The most distinctive feature of this site is an exposed phenylalanine on a helix near the target's N-terminus, an aromatic face that a binder could cover. The target was anaphase-promoting complex subunit 5 from Poaceae, the grass family, possibly a single domain of it. The complex is a ubiquitin ligase that drives cells through division.

Target sequence: MHAILSIGQQQALFWTIAAAEDMGTAQINGENPRDFLAGLSMNIGLDKFRAATLVCASVAARTRACFLQCWALEIQGKRAEALDELVKICRIHRVFPPEENSAEMEMVAGGLKKNLEVAERVHLLSLYRSACTTGVKTAAEALGLSSLDQ

The binder was a helical minibinder of 84 residues.

Starting design: MRRELRREVRRLLRQIVRSDDPEEMARLIRQLVQVVRRYRDEGDEDLEEIRVEVFKLAVRIVLFPDDSPEQIRRLFRELLDVVD

Predicted complex (target, then binder):
């Protein structure tokens, strides 16, 4: 019965209903997600500085996971799927742009260095450039390559 | 009051985890947010933990709108484990 609803349609329905009733001004339909999350934190009584910290941690965790998944797919020869993971990073950073030389991207770099050699991280940066037109400097920071401007 | 809040949150989470209908899940999640909002001014440590986890779920959904209903359900199961 419900096989026709896409995952994106299900999530949009969820947050459209919740946001429209609980926040009054928040809009999720291609809207400003930052304002939506700010409204949610206020409505549930979560301190705004703690909310910001949780967002930064989530951006870091997802950036790291997407780069690792991209590499795993790349070594399996699944180039198209690997590039899709990098597009997710671009979208995350467009929604929540890390500051230049941010602590959260430095944290990502620290984590990736434990799993990936410099040559592998350089390869990921070259794939990022082919998949995304923006955020190359932030991606380089996340990969621990900020002195390499390729 | 805290015990009643915890029971209400736990009840909603169990329903969300077992739901196979996305529209029902959305309605239940909205109810969960309304319950948490009702107590937004309270300094209860257990409530603060729930606020944090609900917010993390919202961030995940916003950042990865392509997550399947099964992936979303798993996140609520993890929250249920925290509340228990």
């Amino acid at each position: 019965m419900h096989a026709i609803l896409s995952i994106g349609q299900q999530q949009a329905l969820f947050w459209t209903i919740a946001a429209a009733e609980d926040m009054g001004t928040a809009q999720i339909n291609g809207e400003n997600p930052r304002d939506f999350l700010a409204g949610l934190s206020m409505n549930i009584g979560l301190d705004k500085f703690r909310a910001a910290t949780l967002v930064c941690a989530s951006v870091a965790a997802r950036t790291r996971a997407c780069f690792l998944q991209c590499w795993a797919l790349e070594i399996q020869g699944k180039r198209a799927e690997a590039l899709d993971e990098l597009v997710k990073i671009c979208r995350i950073h467009r929604v929540f742009p890390p500051e230049e030389n941010s602590a959260e991207m430095e944290m990502v770099a620290g984590g990736l260095k434990k799993n990936l050699e410099v040559a592998e991280r350089v390869h990921l940066l070259s794939l990022y450039r082919s998949a995304c037109t923006t955020g190359v400097k932030t991606a380089a920071e996340a990969l621990g390559l900020s002195s390499l401007d390729q | 009051m805290r015990r009643e809040l915890r029971r209400e949150v736990r009840r909603l989470l169990r329903q969300i985890v077992r739901s196979d209908d996305p529209e029902e899940m959305a309605r239940l999640i909205r109810q969960l947010v309304q319950v948490v909002r009702r107590y937004r001014d309270e300094g209860d440590e257990d409530l603060e933990e729930i606020r944090v986890e609900v917010f993390k779920l919202a961030v995940r959904i916003v950042l990865f709108p392509d997550d399947s209903p099964e992936q979303i359900r798993r996140l609520f199961r993890e929250l249920l484990d925290v509340v228990d």

The phenylalanine is F14. Beyond it lay a greasy groove lined by the target's L37, L40, L54 and V55, bordered by the polar N43 and the basic R50, R62, K88 and R91. The starting binder addressed this surface mainly with its second and third helices and the loop after the third. Both the structures and the binding outcomes described here were computed from modelled complexes; none was measured. Each mutant was compared with the reference, the best design so far.

## E23W, I61A and L63S

This mutant carried three mutations. On helix 2, E23 had made no lasting contact with the target. On helix 3, I61 lay against the target's Q11 and W15, while L63 covered S58, I92 and F96 and its backbone hydrogen-bonded to R91. For this mutant the result was simple: it was predicted to bind about as well as the reference, which was retained. W23 now met the target's I4, A61 touched F14, and S63 kept only I92. The binder's V59 and V62 both gained F96, which may have offset the contact lost by trimming two greasy side chains.

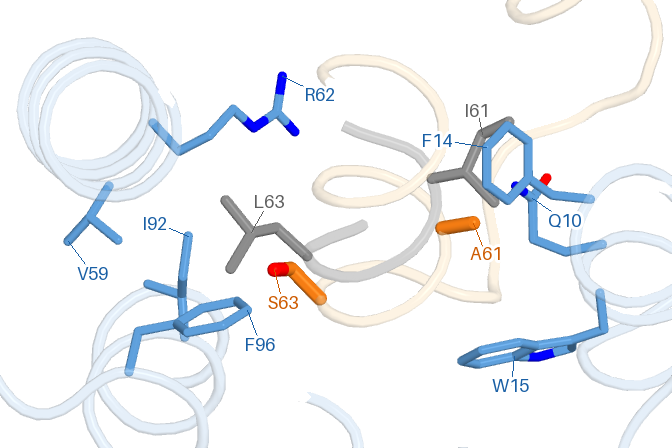
Close-up of L63S and I61A, with the old side chains in gray, the new ones in orange and the target's Q10, F14, W15, V59, R62, I92 and F96 in blue. Each close-up shows one of several predicted models, with close polar atoms joined by dashes; the text counts only contacts that most of the models share.

## A26G, V36L and V59T

Two of these mutations fell on helix 2, where A26 touched the target's F14 and V36 touched I44. The third was on helix 3, where V59 sat against L37 and S58. Under A26G, V36L and V59T, the predicted affinity of the binder moved upward, and this mutant became the reference. G26 no longer held F14, L36 stayed on I44, and T59 kept L37 while exchanging S58 for V55. Leucine's greater size may have suited the greasy I44, but the mutations arrived together and the contacts do not show which one mattered.

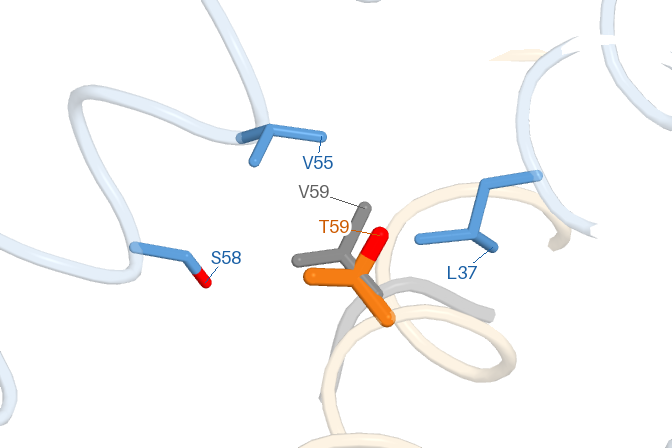
Close-up of V59T, with the target's L37, V55 and S58 drawn.

## F64Q

F64, in the loop after helix 3, rested on the target's R62 and I92. The single mutation F64Q replaced its aromatic ring with a polar amide. It was predicted to leave binding essentially unchanged, and the reference stayed as it was. The modelled pose shifted. Q64 formed a hydrogen bond to R62, and the neighbouring L63 gave up I92 for V59 and R62. A polar contact with R62 probably compensated for the lost aromatic surface.

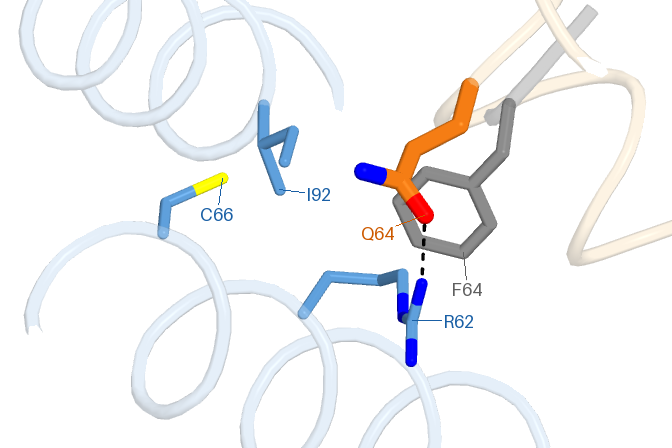
Close-up of F64Q, with the target's R62, C66 and I92 drawn.

## R37W, S68A and I72V

R37, on helix 2, lay against the target's N43. S68, in a loop, only grazed I7, and I72, on helix 4, came no more than marginally near Q10. The mutant carrying R37W, S68A and I72V was predicted to bind about as well as the reference, which was not replaced. W37 kept N43 and added M1, A68 touched nothing lasting, and V72 reached F14. The binder's R40 lost I44 as the pose shifted. Tryptophan's large surface may have made up for the missing positive charge at position 37, though the other mutations blur that reading.

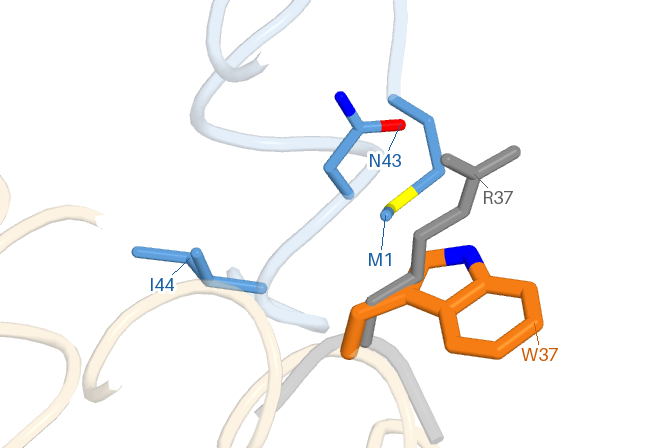
Close-up of R37W, with the target's M1, N43 and I44 drawn.

## T59I

T59, on helix 3, faced the target's L37 and V55. The mutation T59I, made alone, exchanged a small, partly polar side chain for a larger greasy one. Under T59I, the predicted affinity did not move appreciably, and the reference was kept. I59 held L37 and V55 and added L54, while the binder's I61 lost F14 in a shifted pose. The extra greasy contact was probably balanced by that loss.

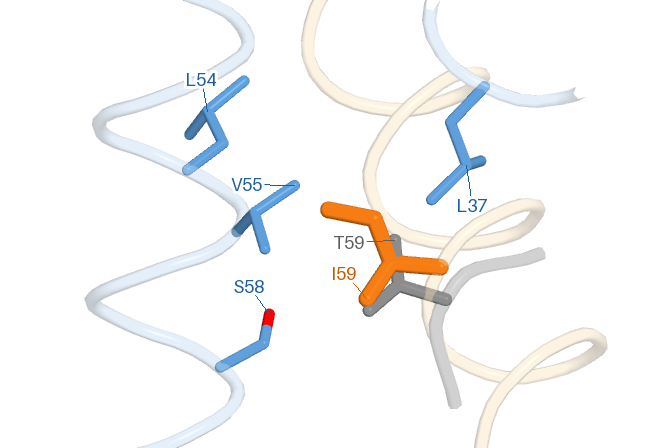
Close-up of T59I, with the target's L37, L54, V55 and S58 drawn.

## D20E, E48L and V62P

D20, in a loop, made no lasting contact. On helix 3, E48 formed a salt bridge with the target's R50, and V62 was buried among W15, I28, P33, F36 and L37. The combination of D20E, E48L and V62P was predicted to weaken binding severely, so the reference stood. The model found no reliable placement for this mutant, leaving no new contacts to interpret. Proline disrupts helices, so V62P is a plausible cause, but E48L also removed a charge and the mutations were not separated.

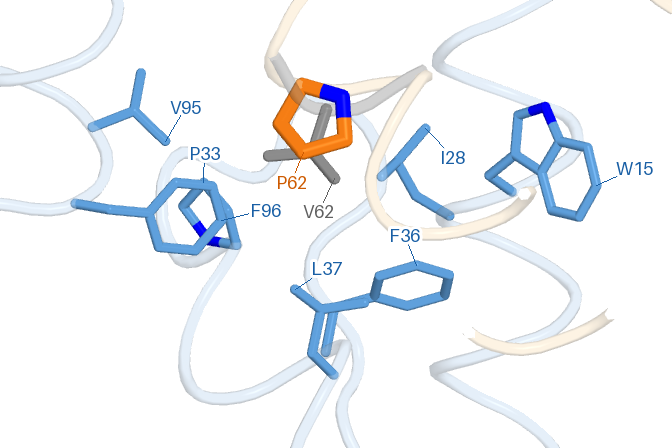
Close-up of V62P, with the target's W15, I28, P33, F36, L37, V95 and F96 drawn.

## I29M

I29, on helix 2, covered the target's F14. The single mutation I29M replaced a branched side chain with a longer, unbranched one. For the I29M mutant the result was clear: it was predicted to bind the target better, and it became the reference. M29 kept F14 and extended to W15. Elsewhere, the binder's F64 gained S58 and L63 lost I92 as the pose shifted. The longer side chain probably covered more of this aromatic patch.

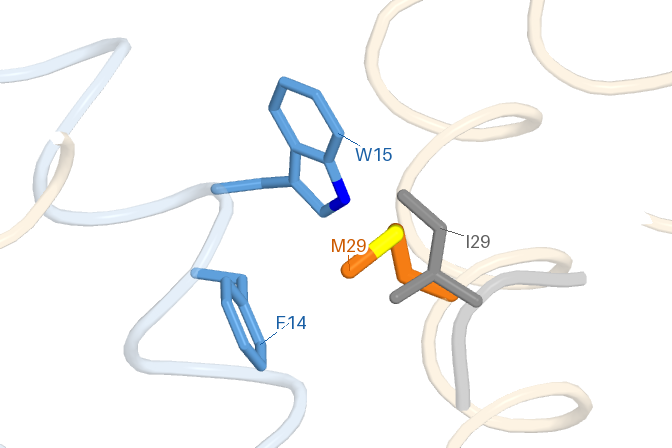
Close-up of I29M, with the target's F14 and W15 drawn.

## G26F, R40L and L63Y

G26, on helix 2, only skimmed the target's W15. R40, in the following loop, lay on N43 and I44, and L63, on helix 3, on P33 and F96. Under G26F, R40L and L63Y, the predicted affinity moved downward, and the reference was retained. F26 covered I7 and F14, L40 kept only I44, and Y63 spread over A26, I28, P33, F36, L37, V95 and F96. M29 lost W15. The broader contacts do not explain the decline; the added bulk may have forced an unfavourable shift in the pose.

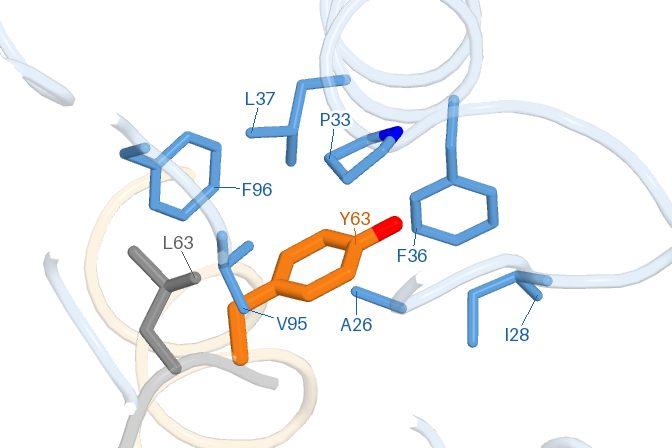
Close-up of L63Y, with the target's A26, I28, P33, F36, L37, V95 and F96 drawn.

## M25W, R37K and E48D

On helix 2, M25 made slight contact with the target's W15 and R37 lay on N43. On helix 3, E48 held its salt bridge with R50. The combination of M25W, R37K and E48D was predicted to leave binding about the same, and the reference did not change. W25 found no lasting partner, K37 stayed on N43, and D48 was left only loosely near R50. M29 also lost W15. Lysine preserved the positive charge at position 37, whereas the shorter aspartate probably could not hold the salt bridge.

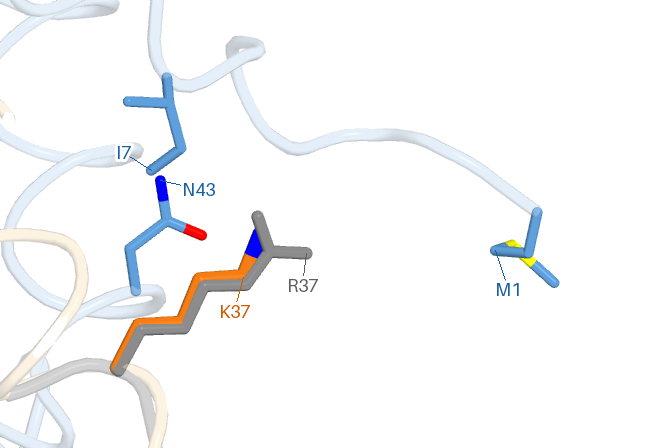
Close-up of R37K, with the target's M1, I7 and N43 drawn.

## M29Q, R37L and F55K

M29 covered the target's F14 and W15, and R37 met N43, both from helix 2. From helix 3, F55 filled the groove formed by L37, L40, S41, L46, A51, L54 and V55. The mutant with M29Q, R37L and F55K was predicted to bind far worse than the reference, which was kept. No dependable pose emerged. Placing a charged lysine in a largely greasy groove is the likeliest cause, although the three mutations were made together.

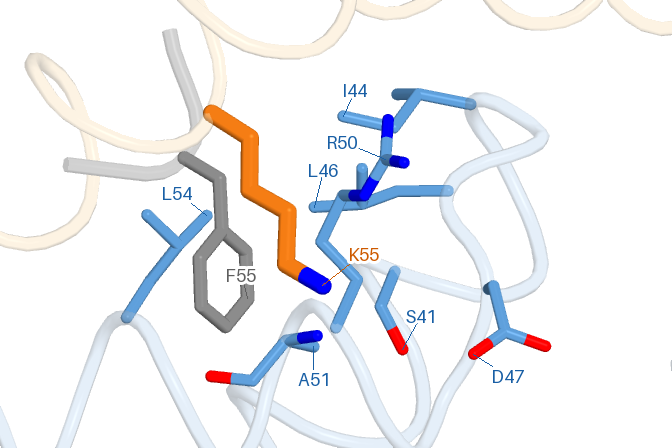
Close-up of F55K, with the mutant laid onto the earlier design's pose and the target's S41, I44, L46, D47, R50, A51 and L54 drawn.

## Q31N, E48S and D66E

Q31, on helix 2, had no lasting contact. E48, on helix 3, bridged to the target's R50, and D66, in the loop beyond, formed a salt bridge with K88. Under Q31N, E48S and D66E, the predicted affinity stayed about level, and the reference was unchanged. N31 and S48 both lacked lasting contacts. E66 still touched K88, but its salt bridge was now with R62, and M29 lost W15 in the shifted pose. The acid at position 66 kept a basic partner, which may have offset the lost bridge to R50.

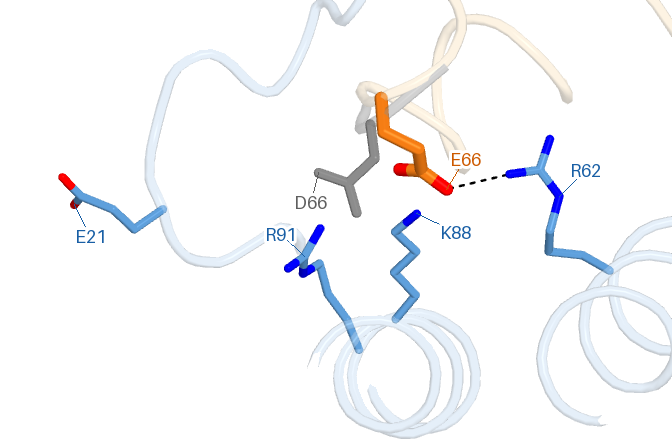
Close-up of D66E, with the target's E21, R62, K88 and R91 drawn.

## R51T, F55E and V62W

All three mutations were on helix 3. The side chain of R51 hydrogen-bonded to the backbone of the target's I44 and also lay against G45. F55 occupied the greasy groove, and V62 rested on P33 and F36. The combination of R51T, F55E and V62W was predicted to weaken binding severely, and the reference was retained. Again the model gave no trustworthy arrangement. A negative charge in the F55 groove was probably costly, but the shares of R51T and V62W remain unknown.

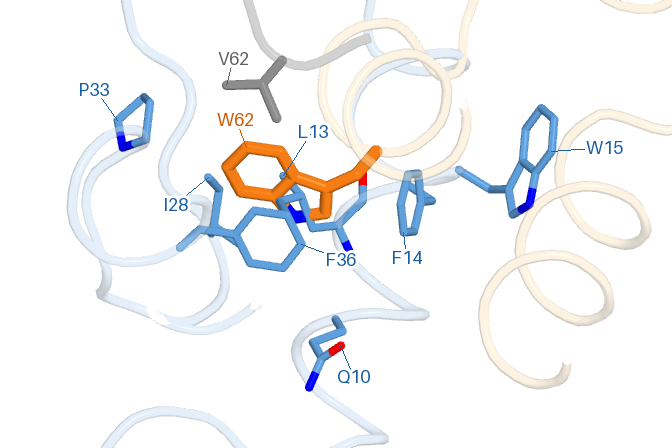
Close-up of V62W, with the mutant laid onto the earlier design's pose and the target's Q10, L13, F14, W15, I28, P33 and F36 drawn.

## M29Q

Here M29Q was made alone, replacing the methionine on the target's F14 and W15 with a polar side chain of similar length. The M29Q mutant was predicted to bind about as well as the reference, which remained in place. Q29 kept F14 but not W15. In the shifted pose, the binder's R37 hydrogen-bonded to N43, while its D67 lost a salt bridge with R62. Similar length probably let glutamine keep covering F14 despite its polarity.

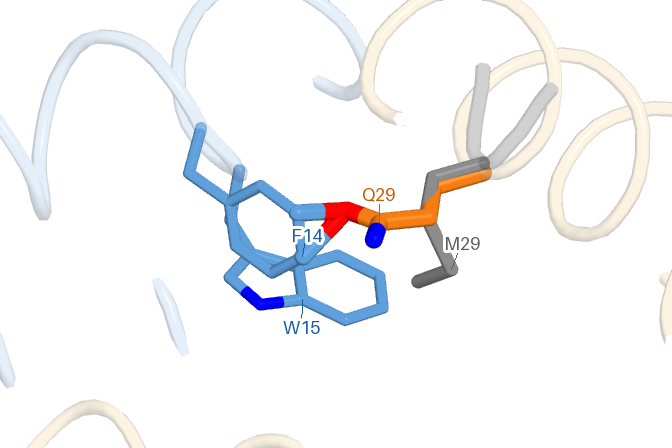
Close-up of M29Q, with the target's F14 and W15 drawn.

## R30K, I61L and L63K

R30, on helix 2, made no lasting contact. On helix 3, I61 touched the target's F14 and L63 touched P33 and F96. Under R30K, I61L and L63K, the predicted affinity moved downward, and the reference was kept. K30 remained unengaged and L61 lost F14. K63 hydrogen-bonded to S58 and lay along I92 and F96, while the binder's D67 lost its salt bridge with R62. A charge beside greasy residues may have been unfavourable, but the loss at position 61 could also have contributed.

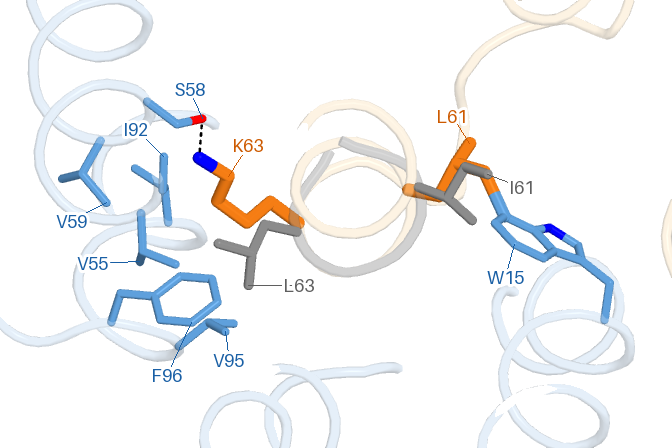
Close-up of L63K and I61L, with the target's W15, V55, S58, V59, I92, V95 and F96 drawn.

## R37H, F64Q and D66E

R37, on helix 2, lay against the target's N43. In the loop after helix 3, F64 covered S58, R62 and I92, and D66 formed a salt bridge with K88. The combination of R37H, F64Q and D66E was predicted to strengthen binding, and it became the reference. H37 stayed on N43 and hydrogen-bonded to its backbone, Q64 hydrogen-bonded to R62, and E66 bridged to both K88 and R91. The polar and charged groups probably suited this basic edge, though no single mutation can be credited. M29 lost W15, and R40 lost N43 and I44.

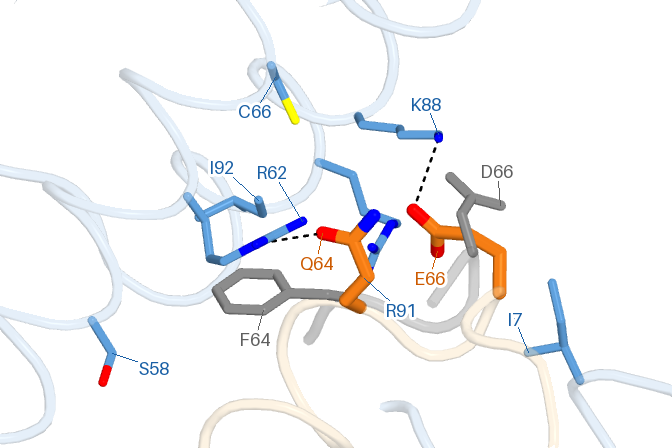
Close-up of F64Q and D66E, with the target's I7, S58, R62, C66, K88, R91 and I92 drawn.

## Q34K, V52I and I72L

Neither Q34, on helix 2, nor I72, on helix 4, had a lasting contact. V52, on helix 3, sat on the target's L54. The mutant carrying Q34K, V52I and I72L was predicted to bind about the same as the reference, which was not replaced. K34 stayed unengaged, I52 kept L54 and added R50, and L72 reached W15. The slightly larger greasy side chains were evidently accommodated in the model, without a predicted gain.

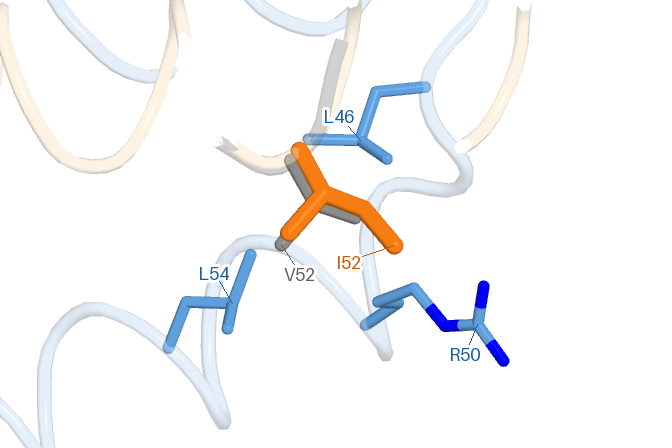
Close-up of V52I, with the target's L46, R50 and L54 drawn.

## G26V, V52Q and E66N

G26, on helix 2, had no lasting contact, and V52, on helix 3, lay on the target's L54. E66, in the loop, held salt bridges with K88 and R91. Under G26V, V52Q and E66N, the predicted affinity moved downward, and the reference stood. V26 covered F14, and Q52 kept L54 while hydrogen-bonding to R50. N66 merely approached I7, and the binder's E48 lost its bridge to R50. Neutral asparagine could not replace the salt bridges of E66, a likely but unisolated cause.

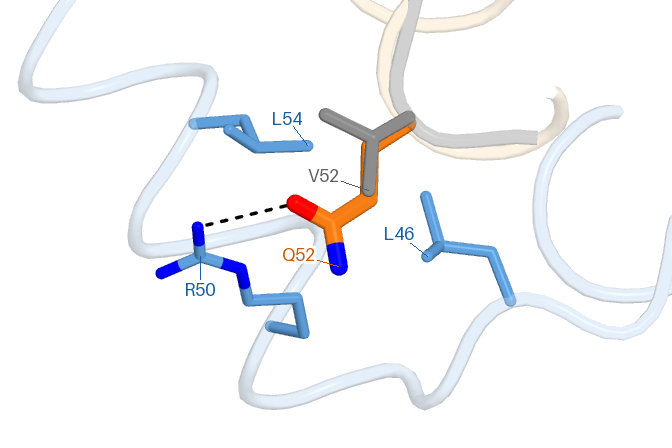
Close-up of V52Q, with the target's L46, R50 and L54 drawn.

## The final design

The best design overall was the mutant that introduced R37H, F64Q and D66E, which also carried the earlier A26G, I29M, V36L and V59T. It was predicted to bind far better than the starting design, with a confidently modelled interface.

Final design: MRRELRREVRRLLRQIVRSDDPEEMGRLMRQLVQVLHRYRDEGDEDLEEIRVEVFKLATRIVLQPEDSPEQIRRLFRELLDVVD

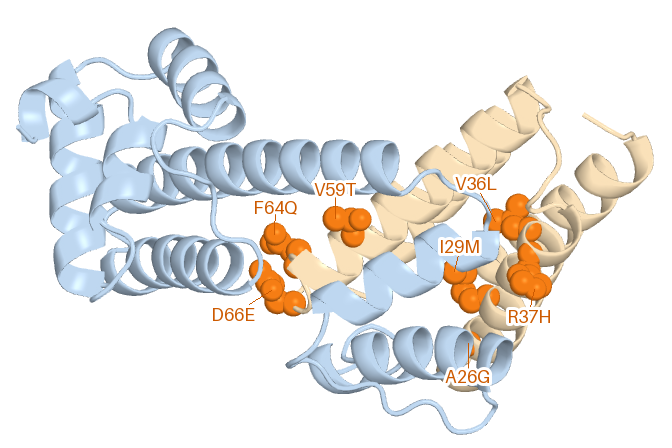
The whole final complex, with the target in pale blue, the binder in pale orange and the side chains that differ from the start shown as orange spheres.

## What this target wants from a binder

The predictions favored a greasy core on helix 3. F55 filled the groove around the target's L37, L40, L54 and V55, and both mutants that put a charge there fared far worse, albeit alongside other mutations. V62 was best left as valine: proline and tryptophan each appeared in severely weakened combinations. At position 59, threonine and isoleucine were predicted to be equivalent. Position 52 accepted valine or isoleucine, while glutamine appeared only in a weakened combination. Leucine remained the safest choice at position 63; serine was tolerated in one combination, but tyrosine and lysine each accompanied a decline.

On helix 2, a long, unbranched side chain at position 29 suited F14, whether methionine or glutamine. Position 26 was best kept small, since phenylalanine and valine both featured in weaker mutants. Position 37 needed contact with N43 more than any particular charge: histidine belonged to the best design, and lysine and tryptophan were tolerated in combinations.

At the basic edge, the predictions favored an acid at position 66 to face K88, R91 or R62, and glutamine at position 64 was an acceptable partner for R62. The bridge from E48 to R50 appeared dispensable, as combinations that weakened or removed it could still hold their predicted affinity. R51, which hydrogen-bonded to the backbone of I44, is prudent to keep, although its importance was never isolated. Above all, the predictions advise against charge in the F55 groove, and suggest caution with added bulk at position 26, even where it brings new contacts.